Client: How does an antibody grip a surface where exposed hydrophobic side chains lie among acids and bases? Our target is a DUF2218 domain-containing protein from Comamonadaceae, and the binder is an Fv.

Target: MHAMFKPLSPQACSVSIEPLHMYCKTLRYEDAQGQFSVVVEYDVHGDVLLWELDIPADEARRKEVIENMESFLAKGPRKLRVAWKQSR

Starting design: VH: EVKLDETGGGLVQPGRPMKLSCVASGFSLSEVVLNWVRQSPEKGLEWVAQIGAPDEGSETYYSDSVKGRFTISRDDSKSSVYLQMNNLRAEDMGIYYCTSIGPLSDYWGQGTLVTVSA VL: DVVMTQTPLSLPVSLGDQASISCRSSQSLSELPDYVRQHWYLQKPGQSPKLLIYKFRIDLSGVPDRFSGSGSGTDFTLKISRVEAEDLGVYFCSQTLGDTGTFGGGTKLEIK

Structure prediction before any mutation:
Amino acid sequence: MHAMFKPLSPQACSVSIEPLHMYCKTLRYEDAQGQFSVVVEYDVHGDVLLWELDIPADEARRKEVIENMESFLAKGPRKLRVAWKQSR
Amino acid sequence: EVKLDETGGGLVQPGRPMKLSCVASGFSLSEVVLNWVRQSPEKGLEWVAQIGAPDEGSETYYSDSVKGRFTISRDDSKSSVYLQMNNLRAEDMGIYYCTSIGPLSDYWGQGTLVTVSA
Amino acid sequence: DVVMTQTPLSLPVSLGDQASISCRSSQSLSELPDYVRQHWYLQKPGQSPKLLIYKFRIDLSGVPDRFSGSGSGTDFTLKISRVEAEDLGVYFCSQTLGDTGTFGGGTKLEIK
């Protein structure tokens, strides 16, 4: 059986989340502009942690992807929490 | 407010079984990965077993040292996690913690002592 | 299981000293470019362990800025710029690449 996800926005997109190990999951994102996979992490209080710079895109594209991911997760019990990657 | 309470430890002879219990309060187990972690002077901290969230099938994982001997389980209606330990060995001795570990927060009980006489 | 090797075993310091703790993994903890599954825990005397640094990145967890984590691949370092009394205890490095994860053997930070 496959989990089928339908886009929430006028822009067609799909998001799926599959087990990886421990609290880590593989999030696969696809829309008209492309697809990618990124590791996300489930926290104790239901949050899904995403490191913003792990999204392989420019800043404008990352913002769009994050908004779509937030809309997808809003249907369920978990909320997206975006973290900034630090180089310092 | 968040609390994890382990029980069931004590003295056990080598080769015998023991079952640990952990009761959670202050948060919902339905979205939570739960673990048993043990601590001994010789080996420090060891992840023993993990059980995934129910909404993802409650998949179980074990360290190589306990595979085939230990079974982790959960009963979300009782806010509880269990560790069934069979064929206990001296190297299994230690303090056993029930934990919920994540990237932003972690919760640990106070631990329950397992002593394997030999 | 991934083996985490931690040095030193004991690190005696005076308050205000800089401290440095090393951790090495038996296999690379980099699953993707810039994605590393290595963490640090602190167990203060008489307490259960507690997450200190997630993925050697500090500003997410509210950890004091005197702590810094670094490393990639198989080699990782925790630094404390000025040790305070509340920093004393046993530091454990850990990894989450394996089925249940693993911990290093611990480094006891203690007063000389």
């Amino acid at each position: 059986m496959h989990a089928m996800f339908k886009p929430l926005s006028p822009q067609a997109c799909s998001v799926s989340i599959e087990p990886l190990h421990m609290y880590c999951k593989t999030l696969r994102y696809e829309d008209a502009q492309g697809q990618f996979s990124v590791v996300v992490e489930y926290d104790v209080h239901g949050d899904v942690l995403l490191w913003e710079l792990d999204i392989p895109a420019d800043e404008a594209r990352r913002k769009e992807v994050i908004e779509n991911m937030e809309s997808f997760l809003a249907k369920g019990p978990r909320k997206l929490r975006v973290a900034w990657k630090q180089s310092r | 407010e968040v609390k994890l309470d382990e029980t069931g430890g004590g003295l056990v002879q080598p080769g015998r079984p023991m079952k640990l219990s952990c009761v959670a309060s202050g948060f919902s187990l339905s979205e939570v990965v739960l673990n048993w972690v043990r601590q001994s002077p010789e080996k420090g901290l060891e992840w023993v077993a993990q059980i995934g969230a129910p909404d993802e099938g409650s998949e179980t994982y074990y360290s190589d040292s306990v595979k085939g001997r230990f079974t982790i389980s959960r009963d979300d209606s009782k806010s509880s996690v269990y560790l069934q330990m069979n064929n206990l060995r001296a190297e299994d001795m230690g303090i056993y913690y029930c934990t919920s570990i994540g990237p932003l927060s972690d919760y640990w009980g106070q631990g329950t002592l397992v002593t394997v006489s030999a | 299981d991934v083996v985490m090797t931690q040095t030193p075993l004991s690190l005696p310091v005076s308050l205000g000293d800089q401290a440095s703790i090393s951790c090495r993994s038996s296999q690379s903890l980099s699953e993707l470019p810039d994605y590393v599954r290595q963490h640090w825990y602190l167990q203060k005397p008489g307490q259960s362990p507690k997450l200190l640094i997630y993925k050697f990145r500090i500003d997410l967890s509210g950890v004091p800025d005197r702590f810094s984590g670094s490393g990639s691949g198989t080699d990782f370092t925790l630094k404390i710029s000025r040790v305070e009394a509340e920093d004393l205890g046993v530091y454990f490095c850990s990894q989450t690449l394996g089925d249940t994860g693993t911990f290093g053997g611990g480094t006891k930070l203690e007063i000389k």

Consultant: It has to cover the oily parts without stranding a charge. Every structure and outcome here is predicted, and none is measured. HC and LC mark the binder's heavy and light chains, each numbered sequentially; unprefixed residues are the target's.

Client: Step one is HC Tyr107Leu/LC Tyr54Val. These tyrosines hydrogen-bond to His45 and Glu41, respectively.

Consultant: Predicted binding is about level, so the starting sequence remains the working design. Both bonds disappear, suggesting neither is essential.

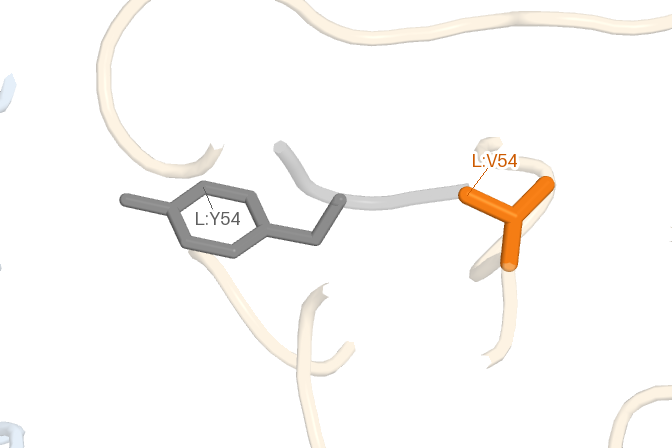
LC Tyr54Val, with no target residue near enough to draw; close-ups show old side chains gray, new ones orange and the target blue. Here and below, any dashes link polar atoms that lie close in one sampled model; the text goes by what most predictions agree on, which may be fewer bonds.

Client: What about HC Gly102Ala/LC Tyr35Val? The glycine grazes Tyr23 and Tyr42 through Val44; the tyrosine rests on Val39.

Consultant: That is a poorer predicted binder, with no reliable placement. Perhaps CDR-H3 needs glycine's small size or flexibility, but either swap could be responsible.

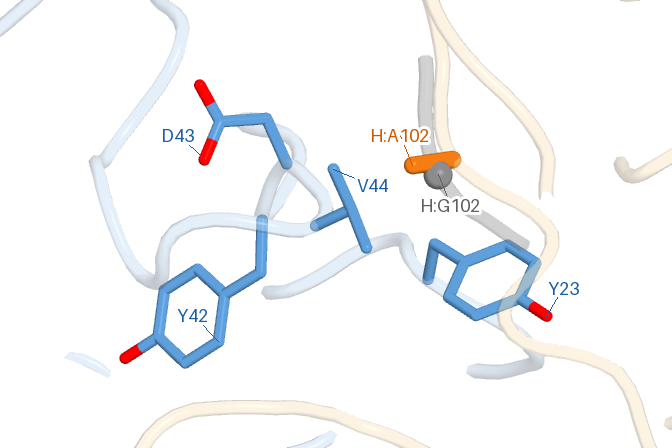
HC Gly102Ala beside Tyr23, Tyr42, Asp43 and Val44.

Client: And LC Tyr35Lys/Arg57Tyr, changing that same tyrosine and an arginine lying against Trp51 and Lys85?

Consultant: The prediction hardly moves, so neither is kept. The lysine finds no steady partner and the new tyrosine only brushes Ser87. A new salt bridge from LC Arg37 to Glu41 may offset the losses.

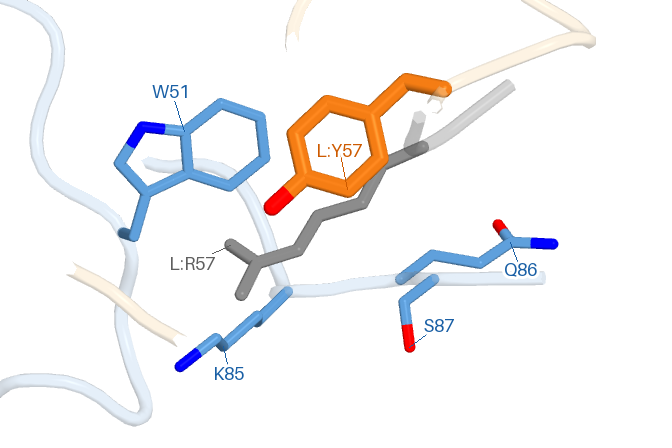
LC Arg57Tyr with Trp51, Lys85, Gln86 and Ser87.

Client: Next is HC Gln50Leu/LC Tyr54Asp. The glutamine meets Met22; the tyrosine touches Tyr23 and Glu41.

Consultant: This gives a better predicted binder and becomes the working design. HC Leu50 still meets Met22, while LC Asp54 has no lasting contact. Leucine plausibly suits methionine's oily side chain better than a polar amide does, though the swaps aren't separated.

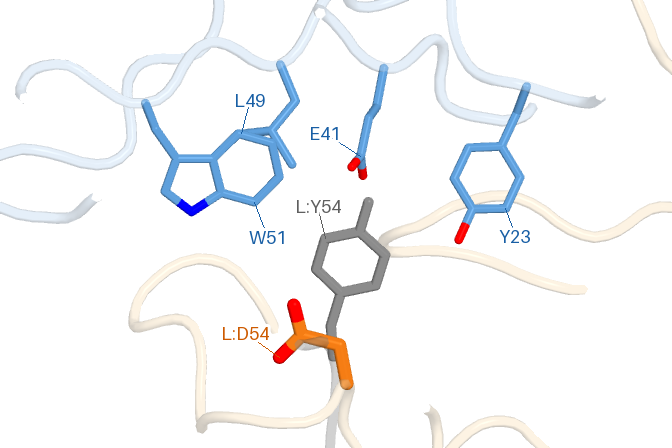
LC Tyr54Asp with Tyr23, Glu41, Leu49 and Trp51.

Client: How about HC Glu56Ala/Leu104Lys? The glutamate pairs with Lys25. The leucine contacts Asp43, Leu49 and Arg81.

Consultant: A far poorer predicted binder results, without a dependable pose. Deleting a salt bridge could hurt, as could placing a positive charge near Arg81.

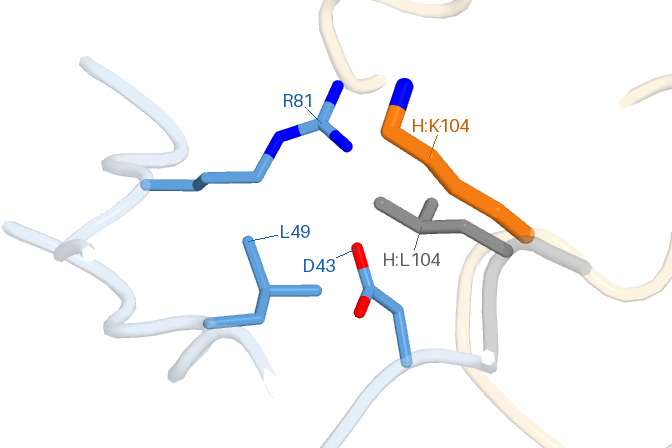
HC Leu104Lys near Asp43, Leu49 and Arg81.

Client: In CDR-H1, HC Glu31Leu/Val32Leu replaces a salt bridge to Arg78 and a contact with Val44.

Consultant: The pair makes a better predicted binder, and both carry forward. HC Leu31 lies against Gly46, Pro77 and Arg78, with a backbone hydrogen bond to the arginine, while HC Leu32 reaches His45. A closer fit to these loops may outweigh the lost charge pair.

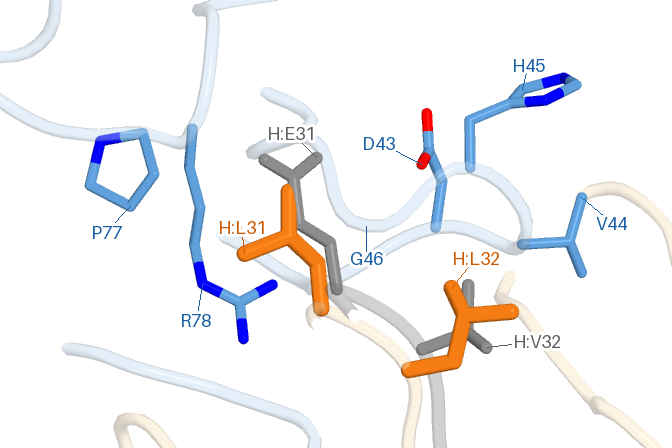
HC Glu31Leu/Val32Leu beside Val44, His45, Gly46, Pro77 and Arg78.

Client: Then HC Leu31Asp/LC Tyr35Lys/LC Asp59Arg? That replaces the new leucine, a tyrosine now on Leu20, His21 and Cys24, and an aspartate without a steady partner.

Consultant: Again a better predicted binder, so all three join the working design. The pose shifts. HC Asp31 keeps Gly46 and the backbone bond, LC Lys35 lies on Trp51 and pairs with the target's Asp54, and LC Arg59 stays unengaged. HC Ala53 and HC Asp55 now meet Tyr42. The same lysine found no partner earlier, so any benefit probably depends on its surroundings.

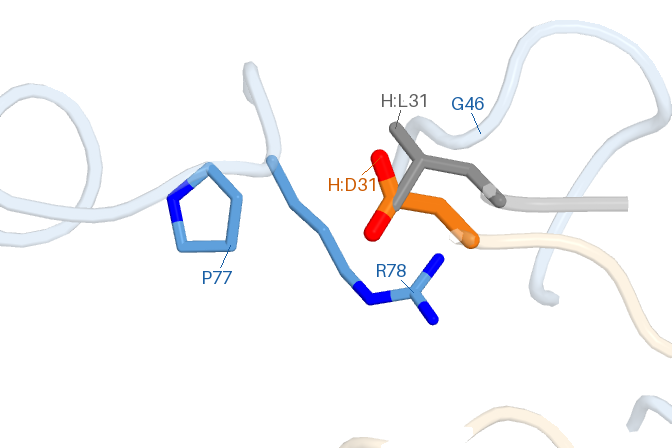
HC Leu31Asp with Gly46, Pro77 and Arg78.

Client: Consider HC Ser100Tyr/HC Pro103Phe/LC Gly98Asp. The proline nestles among Tyr23, Glu41, Asp43 and Leu49. The serine skims Val44, the glycine His21 and Met22.

Consultant: We get a far poorer predicted binder, with no convincing placement. Two aromatic rings may overcrowd CDR-H3, and losing proline may loosen it, but the added acid could also matter.

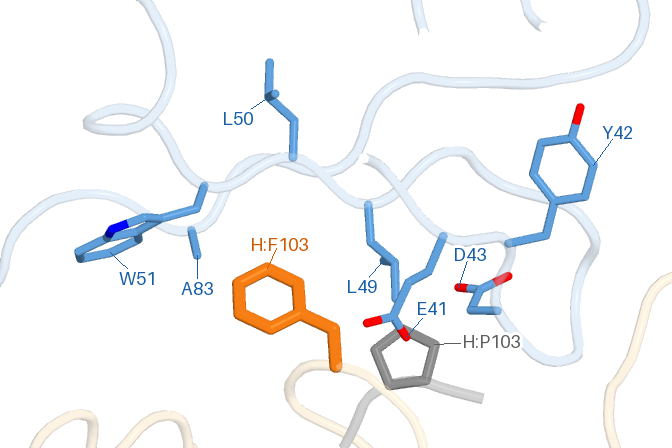
HC Pro103Phe among Glu41, Asp43, Leu49 and Trp51.

Client: What of HC Asp55Glu/HC Asp106Lys/LC Arg37Leu? HC Asp55 bonds to Tyr42 and Arg78, HC Asp106 grazes Val44, and LC Arg37 touches His21 and Cys24 while pairing with Glu41.

Consultant: This too is a far poorer predicted binder, its pose uncertain. One salt bridge is removed, another acid lengthened and a charge reversed, so I can't single out a cause.

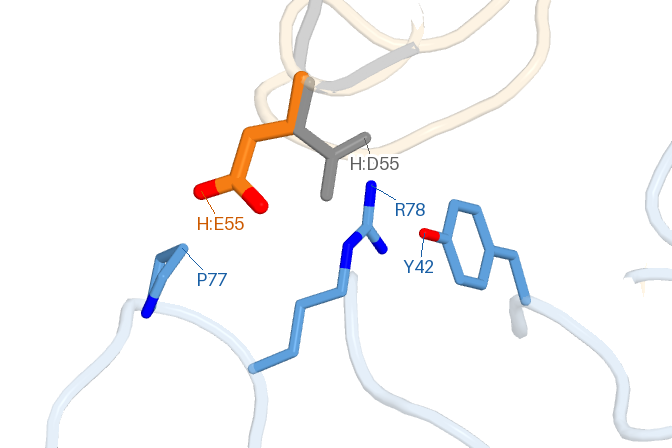
HC Asp55Glu with Tyr42, Pro77 and Arg78.

Client: And HC Ala53Lys/LC Leu97Arg, where alanine sits on Tyr42 and leucine on His21?

Consultant: That makes a far poorer predicted binder. LC Arg97 forms a backbone bond to His21, but HC Lys53 presses against Arg78, and HC Asp31 loses its hold on that residue. Repulsion between the positive charges is a likely contributor.

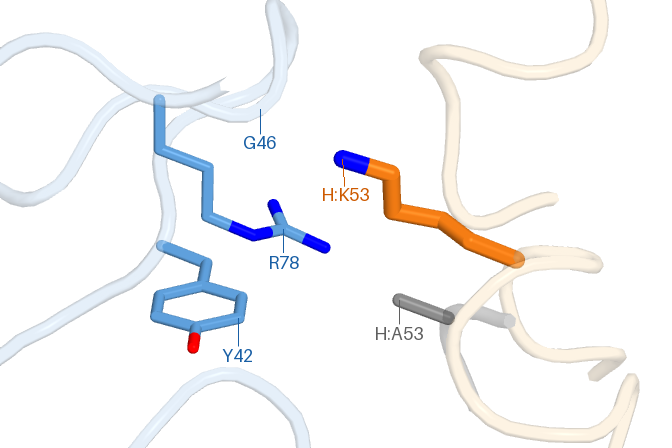
HC Ala53Lys near Tyr42, Gly46 and Arg78.

Client: Now HC Ser105Glu/HC Tyr107Asn/LC Gly98Ala. The tyrosine covers Val44, the serine just reaches it, and the glycine skims His21 and Met22.

Consultant: It is a comparable predicted binder, and the working design stands. HC Glu105 touches Val44 and hydrogen-bonds to His45, while HC Asn107 largely lets go, perhaps an even trade. The alanine adds no real contact.

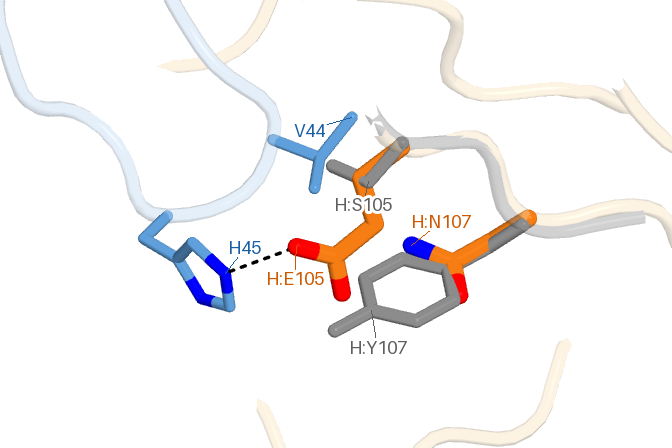
HC Ser105Glu/Tyr107Asn beside Val44 and His45.

Client: What follows from HC Ser100Ile/Leu104Glu? The serine is at the edge of Val44, and the leucine now rests on Trp51.

Consultant: No clear change is predicted, so neither swap stays. Isoleucine settles on Val44 and glutamate finds no steady partner. The gain may balance the loss, or this leucine may matter little.

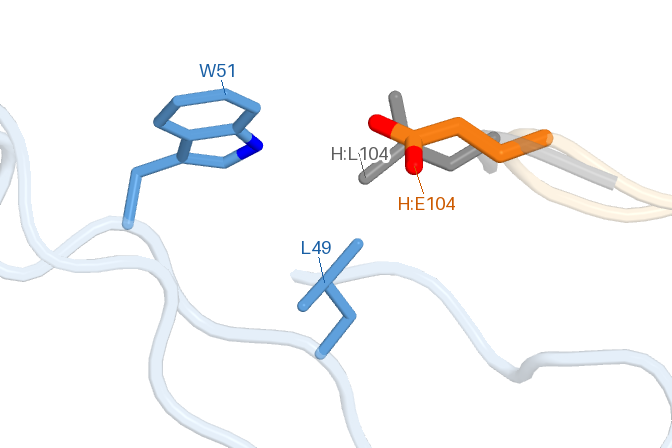
HC Leu104Glu with Leu49 and Trp51.

Client: Take HC Asp31Thr/LC Asp59's replacement, written in full as HC Asp31Thr/LC Arg59Met. The aspartate holds Gly46 and Arg78; the arginine has no stable contact.

Consultant: An equivalent predicted binder, also set aside. Threonine keeps the backbone bond and adds Pro77, while methionine stays unengaged. That bond apparently needs no particular side chain.

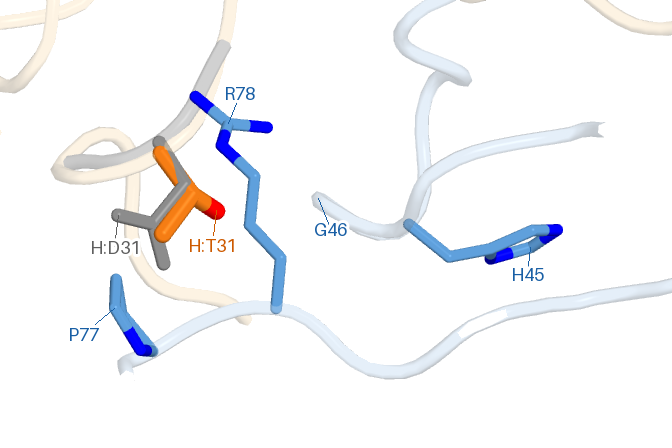
HC Asp31Thr with His45, Gly46, Pro77 and Arg78.

Client: And HC Ile101Pro/LC Asp34Leu? The isoleucine brushes Tyr23 and Val44; the aspartate sits near the target's similarly charged Asp54.

Consultant: The result is a far poorer predicted binder that settles into no trustworthy pose. The old contacts don't explain it, though proline might distort CDR-H3.

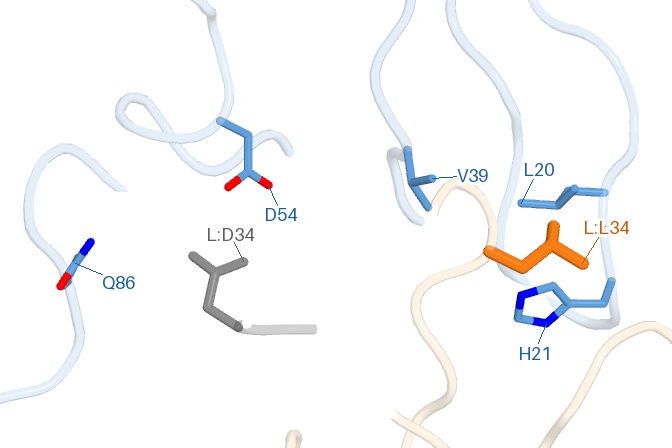
LC Asp34Leu near the target's Leu20, His21, Val39 and Asp54.

Client: Then HC Leu50Ile/Asp55Asn/Leu104Ala, at the contacts with Met22, with Tyr42 and Arg78, and with Trp51, respectively?

Consultant: It comes out a far poorer predicted binder, with no reliable docking. Asparagine cannot make the Arg78 salt bridge, and both variants that change HC Asp55 fare badly, though neither changes it alone.

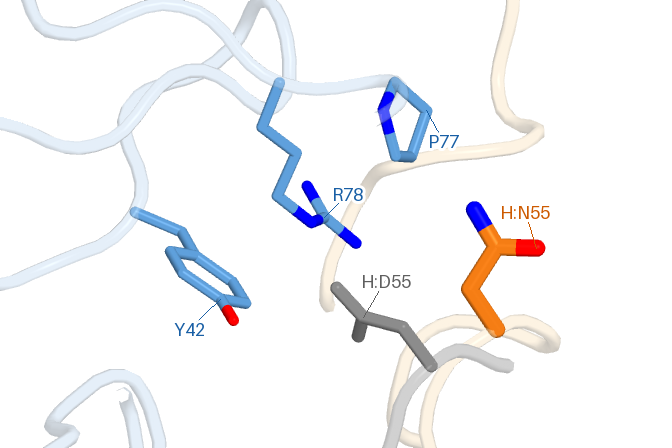
HC Asp55Asn with Tyr42, Pro77 and Arg78.

Client: Which design is best overall?

Consultant: The working design from step seven, carrying HC Glu31Asp/Val32Leu/Gln50Leu and LC Tyr35Lys/Tyr54Asp/Asp59Arg. It is a far better predicted binder than the start, with a confidently modelled interface.

Final design: VH: EVKLDETGGGLVQPGRPMKLSCVASGFSLSDLVLNWVRQSPEKGLEWVALIGAPDEGSETYYSDSVKGRFTISRDDSKSSVYLQMNNLRAEDMGIYYCTSIGPLSDYWGQGTLVTVSA VL: DVVMTQTPLSLPVSLGDQASISCRSSQSLSELPDKVRQHWYLQKPGQSPKLLIDKFRIRLSGVPDRFSGSGSGTDFTLKISRVEAEDLGVYFCSQTLGDTGTFGGGTKLEIK

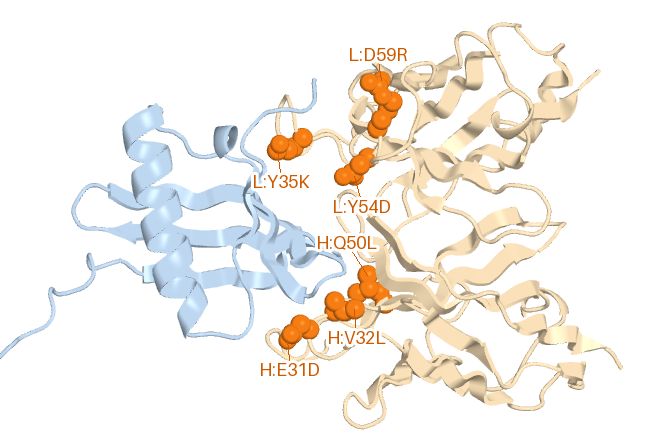
The final complex, target pale blue and binder pale orange, with side chains that differ from the start as orange spheres.

Client: So what does this target want?

Consultant: The predictions favor nonpolar cover: HC Leu50 and HC Trp47 on Met22, HC Leu32 on Val44, and compact HC Pro103 against Tyr23 and Leu49. Around that, they favor complementary charges: HC Asp55 for Arg78, HC Glu56 for Lys25, LC Arg37 and LC Lys55 for Glu41, and LC Lys35 for the target's Asp54. HC position 31 offers a backbone bond and tolerates several side chains.

They argue against a positive charge beside Arg78, disturbing those salt bridges, or reshaping HC positions 101 to 103. Because every swap came with others, these preferences remain inferences.